Client: How does a binder grip a surface made largely of charged and polar side chains, which water already serves well, with only scattered hydrophobic patches? My target is the lactose/cellobiose-specific IIB subunit of a Clostridium phosphotransferase system.

Target: MKIVLVCLNGMSTGDLVNKMNKISIEKNLDLDITGVGYTDIVKEIDGASVILLGPQVKHYIRKVREMAEPKEIPVQIIDHITYGMRNADKVIDLALNIAKK

Starting nanobody: QVQLQESGGGLVQAGGSLRLSCAASGRTSNLKVMGWFRQAPGKEREFVTAIRLKDGSTNYADSVKGRFTISRDNAKNTAYLQMNSLKPEDTAVYYCAGTFVQYINPNTPPAYWGQGTQVTVSS

This is the structural model for those sequences.
Amino acid sequence: MKIVLVCLNGMSTGDLVNKMNKISIEKNLDLDITGVGYTDIVKEIDGASVILLGPQVKHYIRKVREMAEPKEIPVQIIDHITYGMRNADKVIDLALNIAKK
Amino acid sequence: QVQLQESGGGLVQAGGSLRLSCAASGRTSNLKVMGWFRQAPGKEREFVTAIRLKDGSTNYADSVKGRFTISRDNAKNTAYLQMNSLKPEDTAVYYCAGTFVQYINPNTPPAYWGQGTQVTVSS
Repeated sequence: MKIVLVCLNGMSTGDLVNKMNKISIEKNLDLDITGVGYTDIVKEIDGASVILLGPQVKHYIRKVREMAEPKEIPVQIIDHITYGMRNADKVIDLALNIAKK
Repeated sequence: QVQLQESGGGLVQAGGSLRLSCAASGRTSNLKVMGWFRQAPGKEREFVTAIRLKDGSTNYADSVKGRFTISRDNAKNTAYLQMNSLKPEDTAVYYCAGTFVQYINPNTPPAYWGQGTQVTVSS
């Protein structure tokens, strides 16, 4: 299952992405988490099961949904506290909950 | 888990060559980038080079450009560092690193580190 995290720059996403992938391996969840800036979403959208926006890019949600809706990919915003705390477990739970819709 | 194991370090004369290997084992299927960092005595760990496993694209620190070459063998889950024209300034512990981030970025924190291998370049 491919999870795409969208944020302002790759530096803020990289730590969270690495933490989420480590948890996936540890818990045997078979997740592939990748991080991308807004302008590069098109490079990673193919095969994505869910797109999560960091709070700093929440104002792009309408434009991201325009890209994702033709592919039936759900899009949600990560809340500011979860993102700021780098709470990788909660971000994984959000992704799994949305993908099951 | 993922384990990284370096090999190929040693003592070499200035102007000589050395080849380091880093074998990745465990659940390696989602690793995106492998690379090398080094730490000289009294200095901070610094980026040397990285390779994107998917397409083979590379990034090099300026201090090693033209002398060092990174490559990979995806069938063996192994990255290689060919070090040519070695200088005493290249003396350091060399650490293999692996990450799940898809970008080649010297400032991206790696997910995994190897134990390090000593490279010593004598004059």

Consultant: Generally, it must cover those patches and give buried polar groups new partners. Every structure and binding outcome here is predicted from modelled complexes, not measured. Numbering is sequential along each chain, without an antibody scheme. Target residues are called target; all others are the nanobody's.

Client: Arg27 touches target Ile25, Thr99 target Asn18, Tyr103 target Val36, and Ala111 target Asn18 and Lys22. With Arg27Met/Thr99Gly/Tyr103His/Ala111Leu, which way would binding move?

Consultant: Sharply downward, most likely, so the starting design remains the current lead. No reliable binding arrangement emerges, and no single substitution can be blamed.

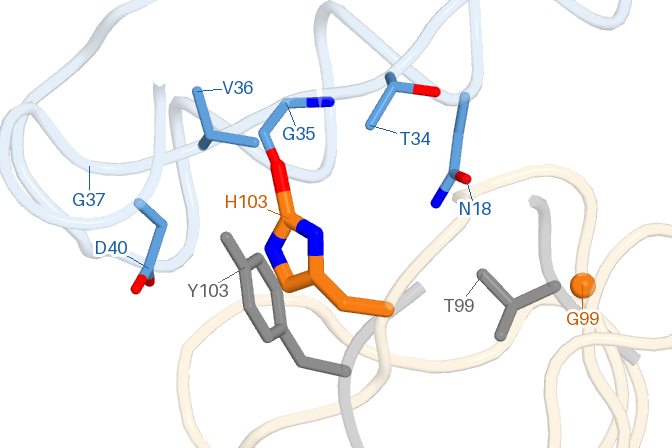
Tyr103His and Thr99Gly near target Asn18 and Val36, with old side chains gray, new ones orange and target residues blue. Here and below, any dashes link polar atoms that lie close in one sampled model; a bond that most other predictions lack is treated as absent in the text.

Client: Asn30, in CDR1, hydrogen-bonds to the backbone of target Leu31 and rests against target Asp32. Does Asn30Ser gain or lose affinity?

Consultant: It loses much of its predicted affinity, and its placement becomes uncertain. Serine may be too short to reach that backbone.

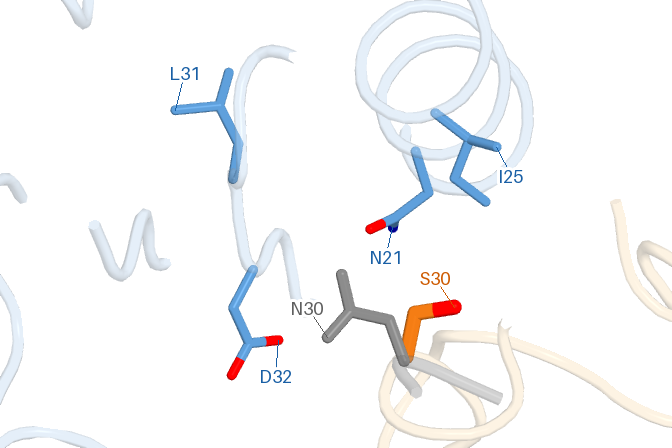
Asn30Ser beside target Leu31 and Asp32.

Client: Val101, in CDR3, lies against target Gly14 and Val17. Predict how Val101Thr shifts affinity.

Consultant: Upward; predicted affinity rises, and this becomes the current lead. Threonine keeps both contacts. Gln102 gains a hydrogen bond to the backbone of target Gly35 and Ala111 packs against target Lys22, while Arg27 loses its bond to target Ile25. A similar shape with a hydroxyl may better suit these partly polar surroundings.

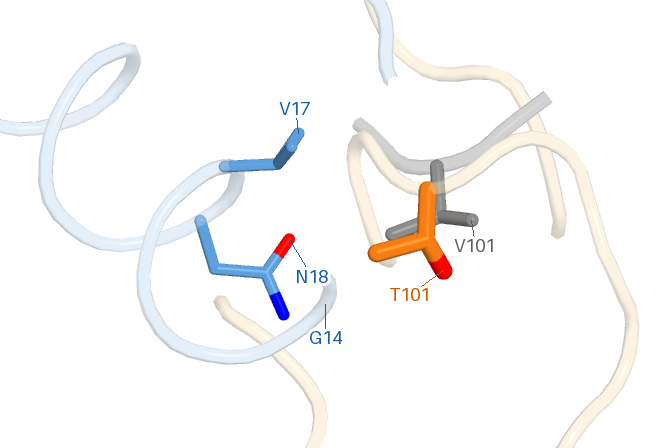
Val101Thr against target Gly14, Val17 and Asn18.

Client: Lys32 forms a salt bridge with target Asp32. Asn105 grazes target Met11, Pro110 grazes target Asn18, and Asn107 now has no steady partner. Is Lys32Arg/Asn105Asp/Asn107Arg/Pro110Tyr favourable?

Consultant: Yes, it is predicted to be favourable, and all four carry forward. Arg32 keeps the bridge and adds target Thr34, Asp105 settles against target Met11, and Arg107 and Tyr110 only brush the surface. Pro109 gains packing against target Gly14 and Asp15, while Thr108 and Ala111 lose some. Arginine's broader tip may help, but the credit belongs to the group.

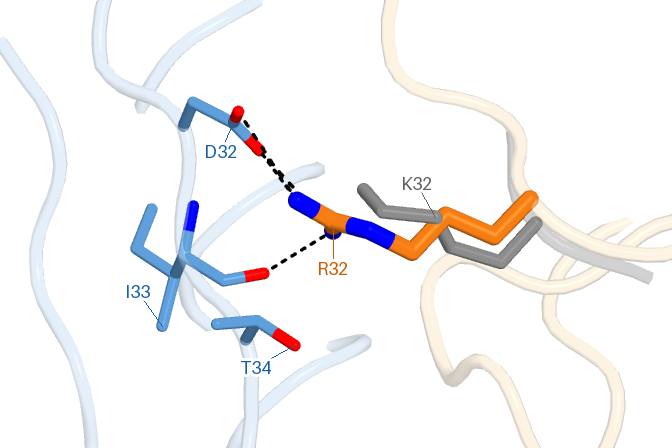
Lys32Arg beside target Asp32 and Thr34.

Client: Ala111 sits against target Asn18, its backbone hydrogen-bonded to target Lys22. Is Ala111Met an improvement or a regression?

Consultant: A large predicted regression. Methionine touches both residues and Asn30 gains a bond to target Asn21, but the backbone bond disappears, as does Tyr112's contact with target Lys22. The extra bulk probably displaces this end of the loop.

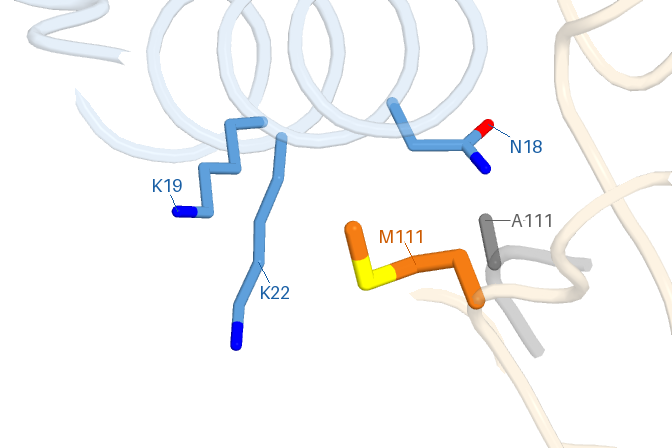
Ala111Met near target Asn18 and Lys22.

Client: Gln102 now only skims target Thr34, Gly35, Val36 and Glu44. Is Gln102Arg harmful or helpful?

Consultant: Very helpful, by prediction, and it joins the current lead. Arginine forms a salt bridge with target Glu44 and lies along target Lys43 despite their like charges. Arg32 gains packing against target Glu44 and Tyr103 against target Asp40, though Phe100 loses its backbone bond to target Asn18. Reach and charge pairing plausibly outweigh the repulsion.

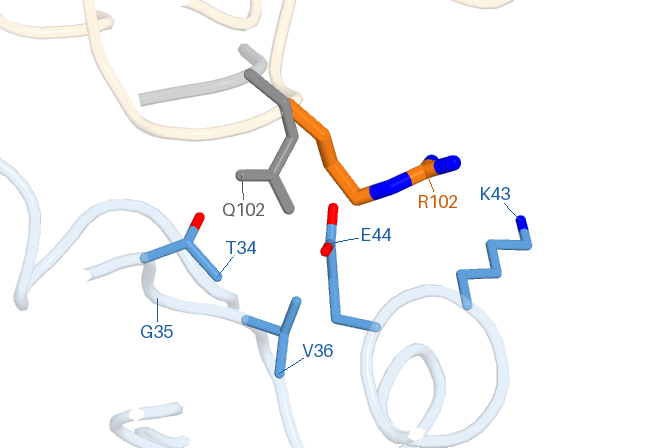
Gln102Arg near target Lys43 and Glu44.

Client: Asp105 rests on target Met11. If the current lead acquires the reversion Asp105Asn, where would binding move?

Consultant: Probably nowhere; the prediction stays flat, and Asp105 stays. Asparagine has no steady target contact, suggesting that this one contributes little.

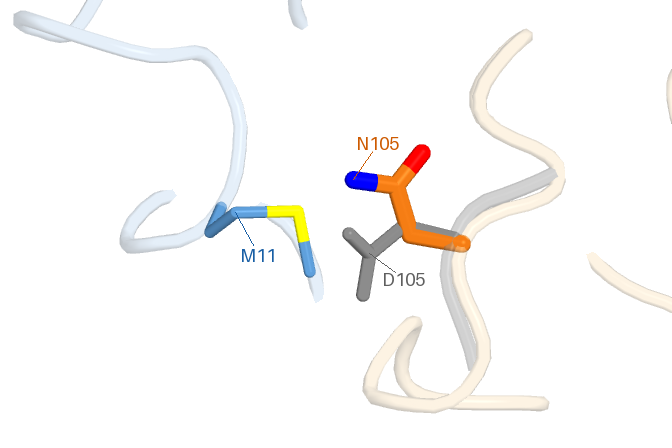
Asp105Asn beside target Met11.

Client: Tyr103 covers target Gly10, Met11 and Val36 and hydrogen-bonds to target Gly37 and Asp40. Thr108 brushes target Met11, Tyr110 brushes target Asn18, and Ala111 holds target Asn18 and Lys22. Does Tyr103Met/Thr108Asn/Tyr110Phe/Ala111Lys gain or lose affinity?

Consultant: It is predicted to lose heavily, with no dependable complex to inspect. Losing Tyr103's hydroxyl or crowding position 111 could be responsible, but this step cannot separate the causes.

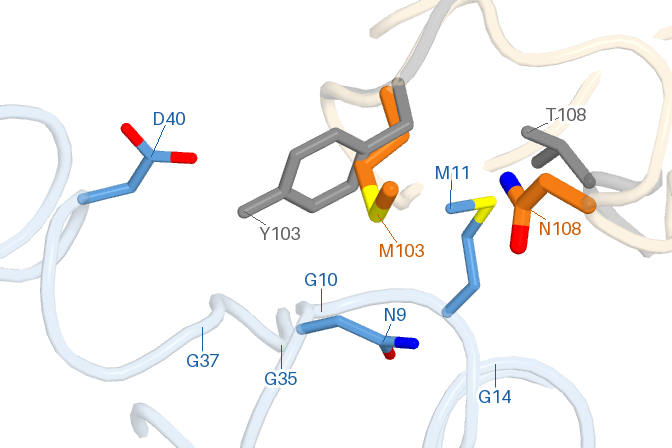
Tyr103Met and Thr108Asn, overlaid on the earlier design's pose, near target Met11, Gly37 and Asp40.

Client: Phe100 lies across target Asn18 and Asn21, its backbone bonded to target Thr34. Which way does Phe100Ser shift affinity?

Consultant: Downward; computed affinity drops steeply. Serine keeps the backbone bond and adds hydrogen bonds to target Asn21 and the backbone of target Ile33. However, Thr99 lets go of target Asn18, and Arg27 of target Ile25 and Asn28. New polar bonds apparently cannot replace the ring's broad packing.

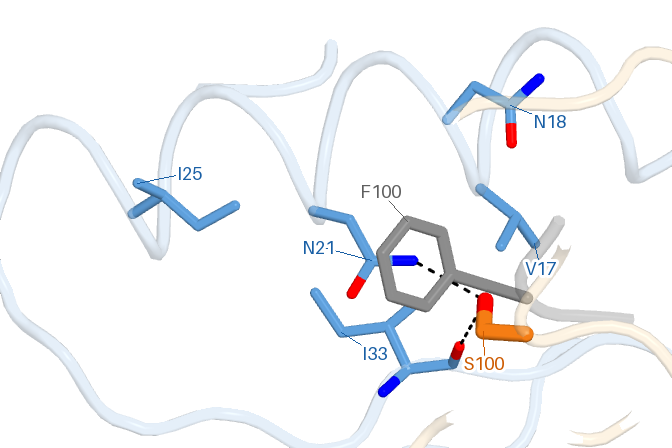
Phe100Ser among target Asn18, Asn21 and Ile33.

Client: Arg32 bridges target Asp32 and Glu44, and Arg102 shares that glutamate. Pro109 touches target Gly14, Asp15 and Asn18, and Ala111 target Asn18 and Lys22. Is Arg32Lys/Arg102Pro/Pro109Gln/Ala111Leu favourable?

Consultant: No, the prediction is strongly unfavourable, and the nanobody finds no convincing placement. Proline cannot supply Arg102's salt bridge, though any of the four substitutions may contribute.

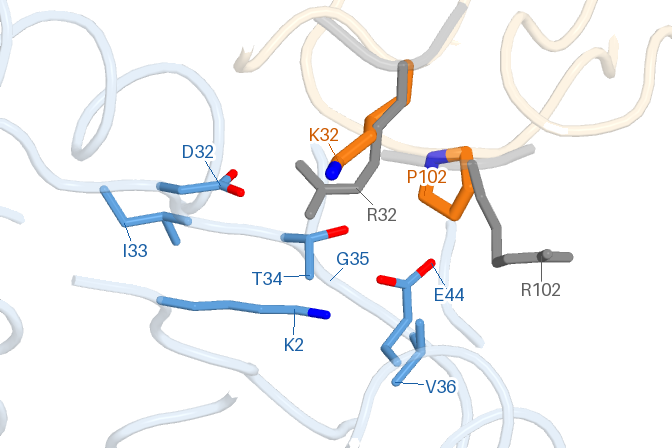
Arg32Lys and Arg102Pro near target Asp32 and Glu44.

Client: Thr101 touches target Val17, Arg102 target Lys43 and Glu44, Tyr103 the patch around target Val36 and Asp40, and Tyr112 target Lys22. Is Thr101Ala/Arg102Tyr/Tyr103Ser/Tyr112Phe an improvement or a regression?

Consultant: Neither; it is modelled on par, so the current lead stands. Ala101 and Ser103 make only faint contact, and Phe112 still meets target Lys22. Tyr102 spreads over target Val36, Asp40, Lys43 and Glu44 and bonds backbone to backbone with target Gly35. Its ring may partly replace the one lost next door.

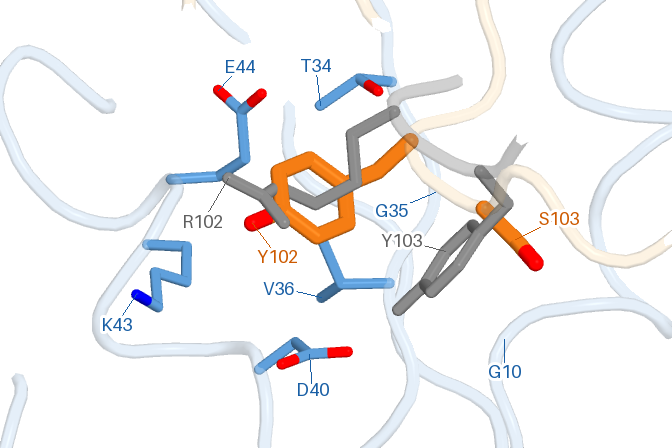
Arg102Tyr and Tyr103Ser near target Val36, Asp40, Lys43 and Glu44.

Client: Asn30 bonds to target Leu31, Arg32 to target Asp32 and Glu44, and Arg102 to target Glu44, while Pro109 covers target Gly14 and Asp15. Is Asn30Ser/Arg32Lys/Arg102Pro/Pro109Gln harmful or helpful?

Consultant: Very harmful, the predictions suggest. Ser30 hardly reaches the surface, Lys32 bridges only target Asp32, Pro102 rests on target Val36, and Gln109 keeps target Gly14 and Asn18 but not Asp15. Losing both bridges to target Glu44 may matter, and Asn30Ser is already costly alone.

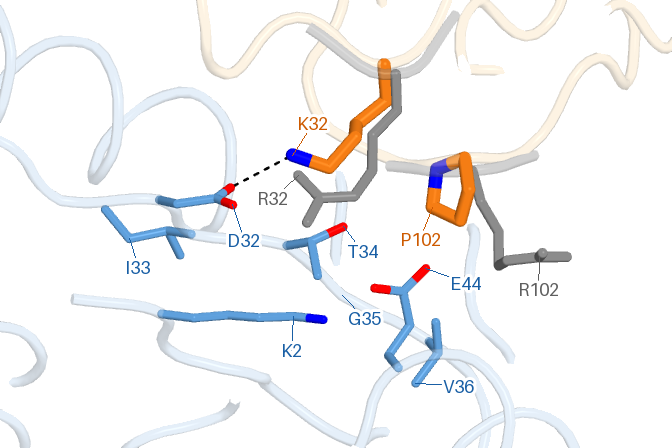
Arg32Lys and Arg102Pro with target Asp32, Val36 and Glu44.

Client: Arg27 engages target Ile25, Asn28 and Asp30, and Asn30 target Leu31 and Asp32. Pro109 sits on target Gly14 and Asp15, and Tyr110 skims target Asn18. Where would Arg27Ser/Asn30Ala/Pro109Glu/Tyr110Asn move binding?

Consultant: Far downward is the expectation, and no trustworthy arrangement appears. This step strips bonding groups from CDR1 and may put an acid beside target Asp15; their separate costs are unknown.

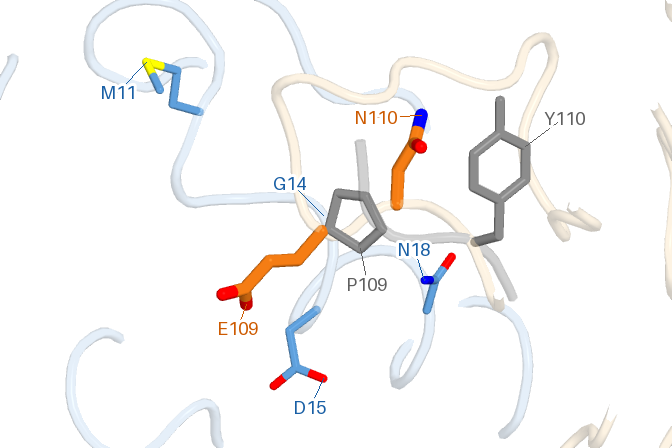
Pro109Glu and Tyr110Asn near target Gly14, Asp15 and Asn18.

Client: Arg102 lies along target Lys43 and pairs with target Glu44. Does Arg102Asn alone gain or lose affinity?

Consultant: It loses a great deal of predicted affinity. Asparagine hydrogen-bonds to target Glu44 and, through its backbone, to target Gly35, but the salt bridge goes, along with Tyr103's packing against target Asp40. A small neutral amide seems to offer neither arginine's charge nor tyrosine's coverage.

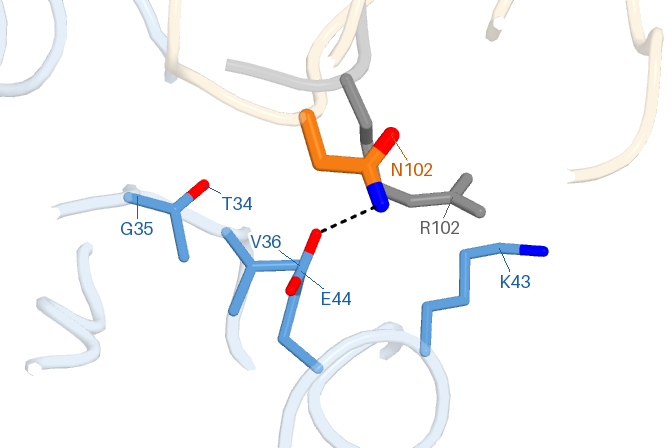
Arg102Asn near target Gly35, Lys43 and Glu44.

Client: Phe100 covers target Asn18 and Asn21. Predict the direction for Phe100Asn.

Consultant: Downward; expected affinity falls sharply, and the complex is poorly defined. As with serine, a small polar group seems an inadequate replacement for the ring, even against polar neighbours.

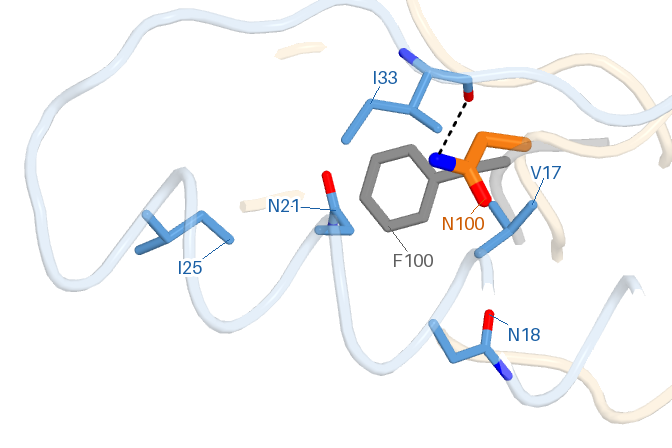
Phe100Asn beside target Asn18 and Asn21.

Client: Asp105 contacts target Met11. Is Asp105Phe a favourable change?

Consultant: It is predicted to be neutral and is not kept. Phenylalanine also meets target Met11, while Arg32 loses some packing against target Glu44. With acid, amide and ring performing alike, this position looks permissive.

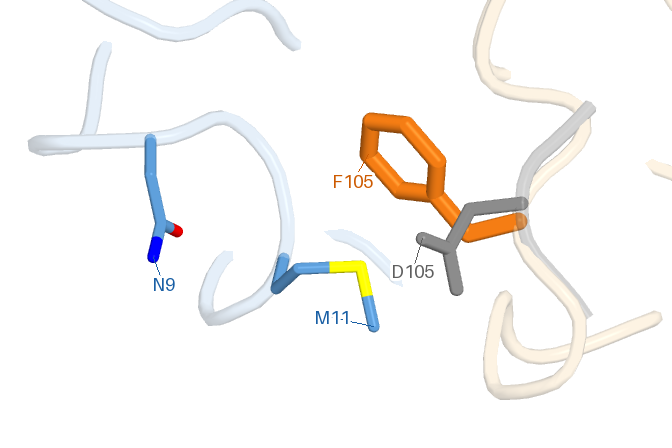
Asp105Phe near target Asn9 and Met11.

Client: Ala111 touches target Asn18 and bonds through its backbone to target Lys22. Is Ala111Leu alone an improvement or a regression?

Consultant: A large computed regression. Leucine still touches target Asn18, but the backbone bond is lost, Thr99 releases target Asn18 and Tyr112 leaves target Lys22. Arg102 packing against target Glu44 does not compensate. As with methionine, crowding is the likely cause.

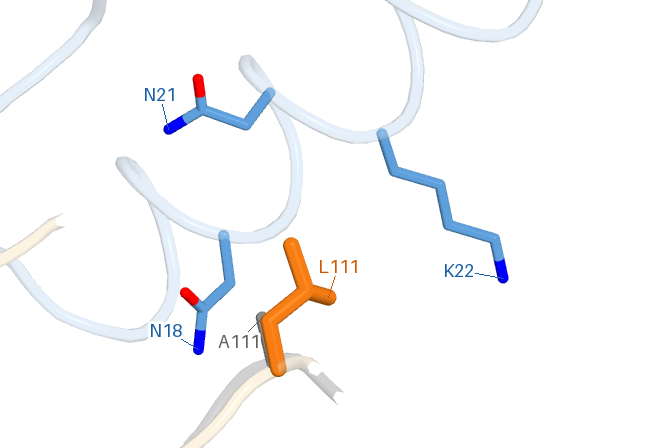
Ala111Leu near target Asn18, Asn21 and Lys22.

Client: Given those same alanine contacts with target Asn18 and Lys22, is Ala111Ser harmful or helpful?

Consultant: Very harmful, according to the prediction. Serine keeps both and adds a hydrogen bond to target Asn18, so the contacts do not explain the loss. Small size alone is evidently insufficient; burying a hydroxyl here may be costly.

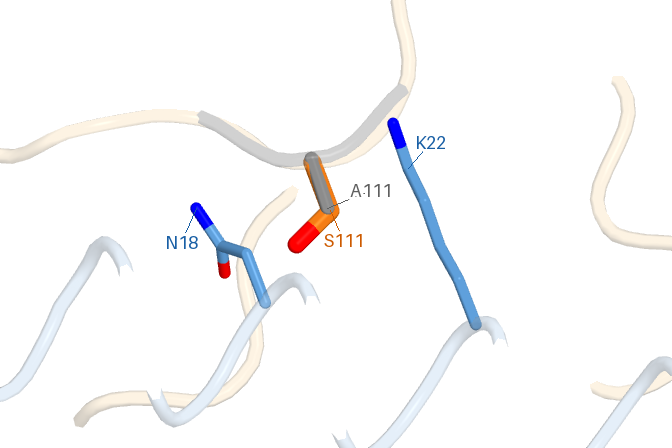
Ala111Ser beside target Asn18 and Lys22.

Client: Which design comes out best overall?

Consultant: The one carrying Lys32Arg/Val101Thr/Gln102Arg/Asn105Asp/Asn107Arg/Pro110Tyr. It is predicted to bind far better than the start, with a confidently modelled interface.

Final nanobody: QVQLQESGGGLVQAGGSLRLSCAASGRTSNLRVMGWFRQAPGKEREFVTAIRLKDGSTNYADSVKGRFTISRDNAKNTAYLQMNSLKPEDTAVYYCAGTFTRYIDPRTPYAYWGQGTQVTVSS

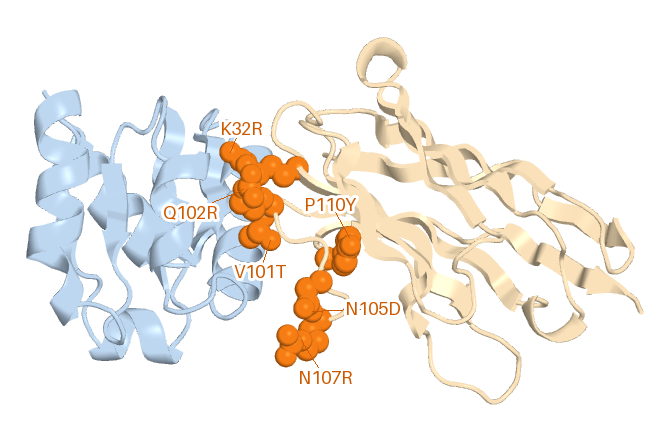
The whole final complex, with the target pale blue, the binder pale orange and side chains that differ from the start as orange spheres.

Client: What does this target want from a binder?

Consultant: The predictions favour long, positive side chains facing target Asp32 and Glu44. Arg102 has the clearest support, while Arg32 arrives only within a group. They also favour an aromatic ring at 100 across target Asn18 and Asn21, threonine over valine at 101, asparagine at 30 to reach the backbone of target Leu31, and alanine at 111. Tyr103 covers target Val36 and Asp40, though a ring at 102 may partly take over that job. Arg27, Thr99, Pro109 and Tyr112 complete the interface but are never changed alone, and position 105 tolerates varied chemistry.

The predictions argue against small polar residues at 100, neutral amides at 102, serine at 30, and either bulk or a hydroxyl at 111. On this polar surface, an extra hydrogen bond does not by itself mean stronger predicted binding.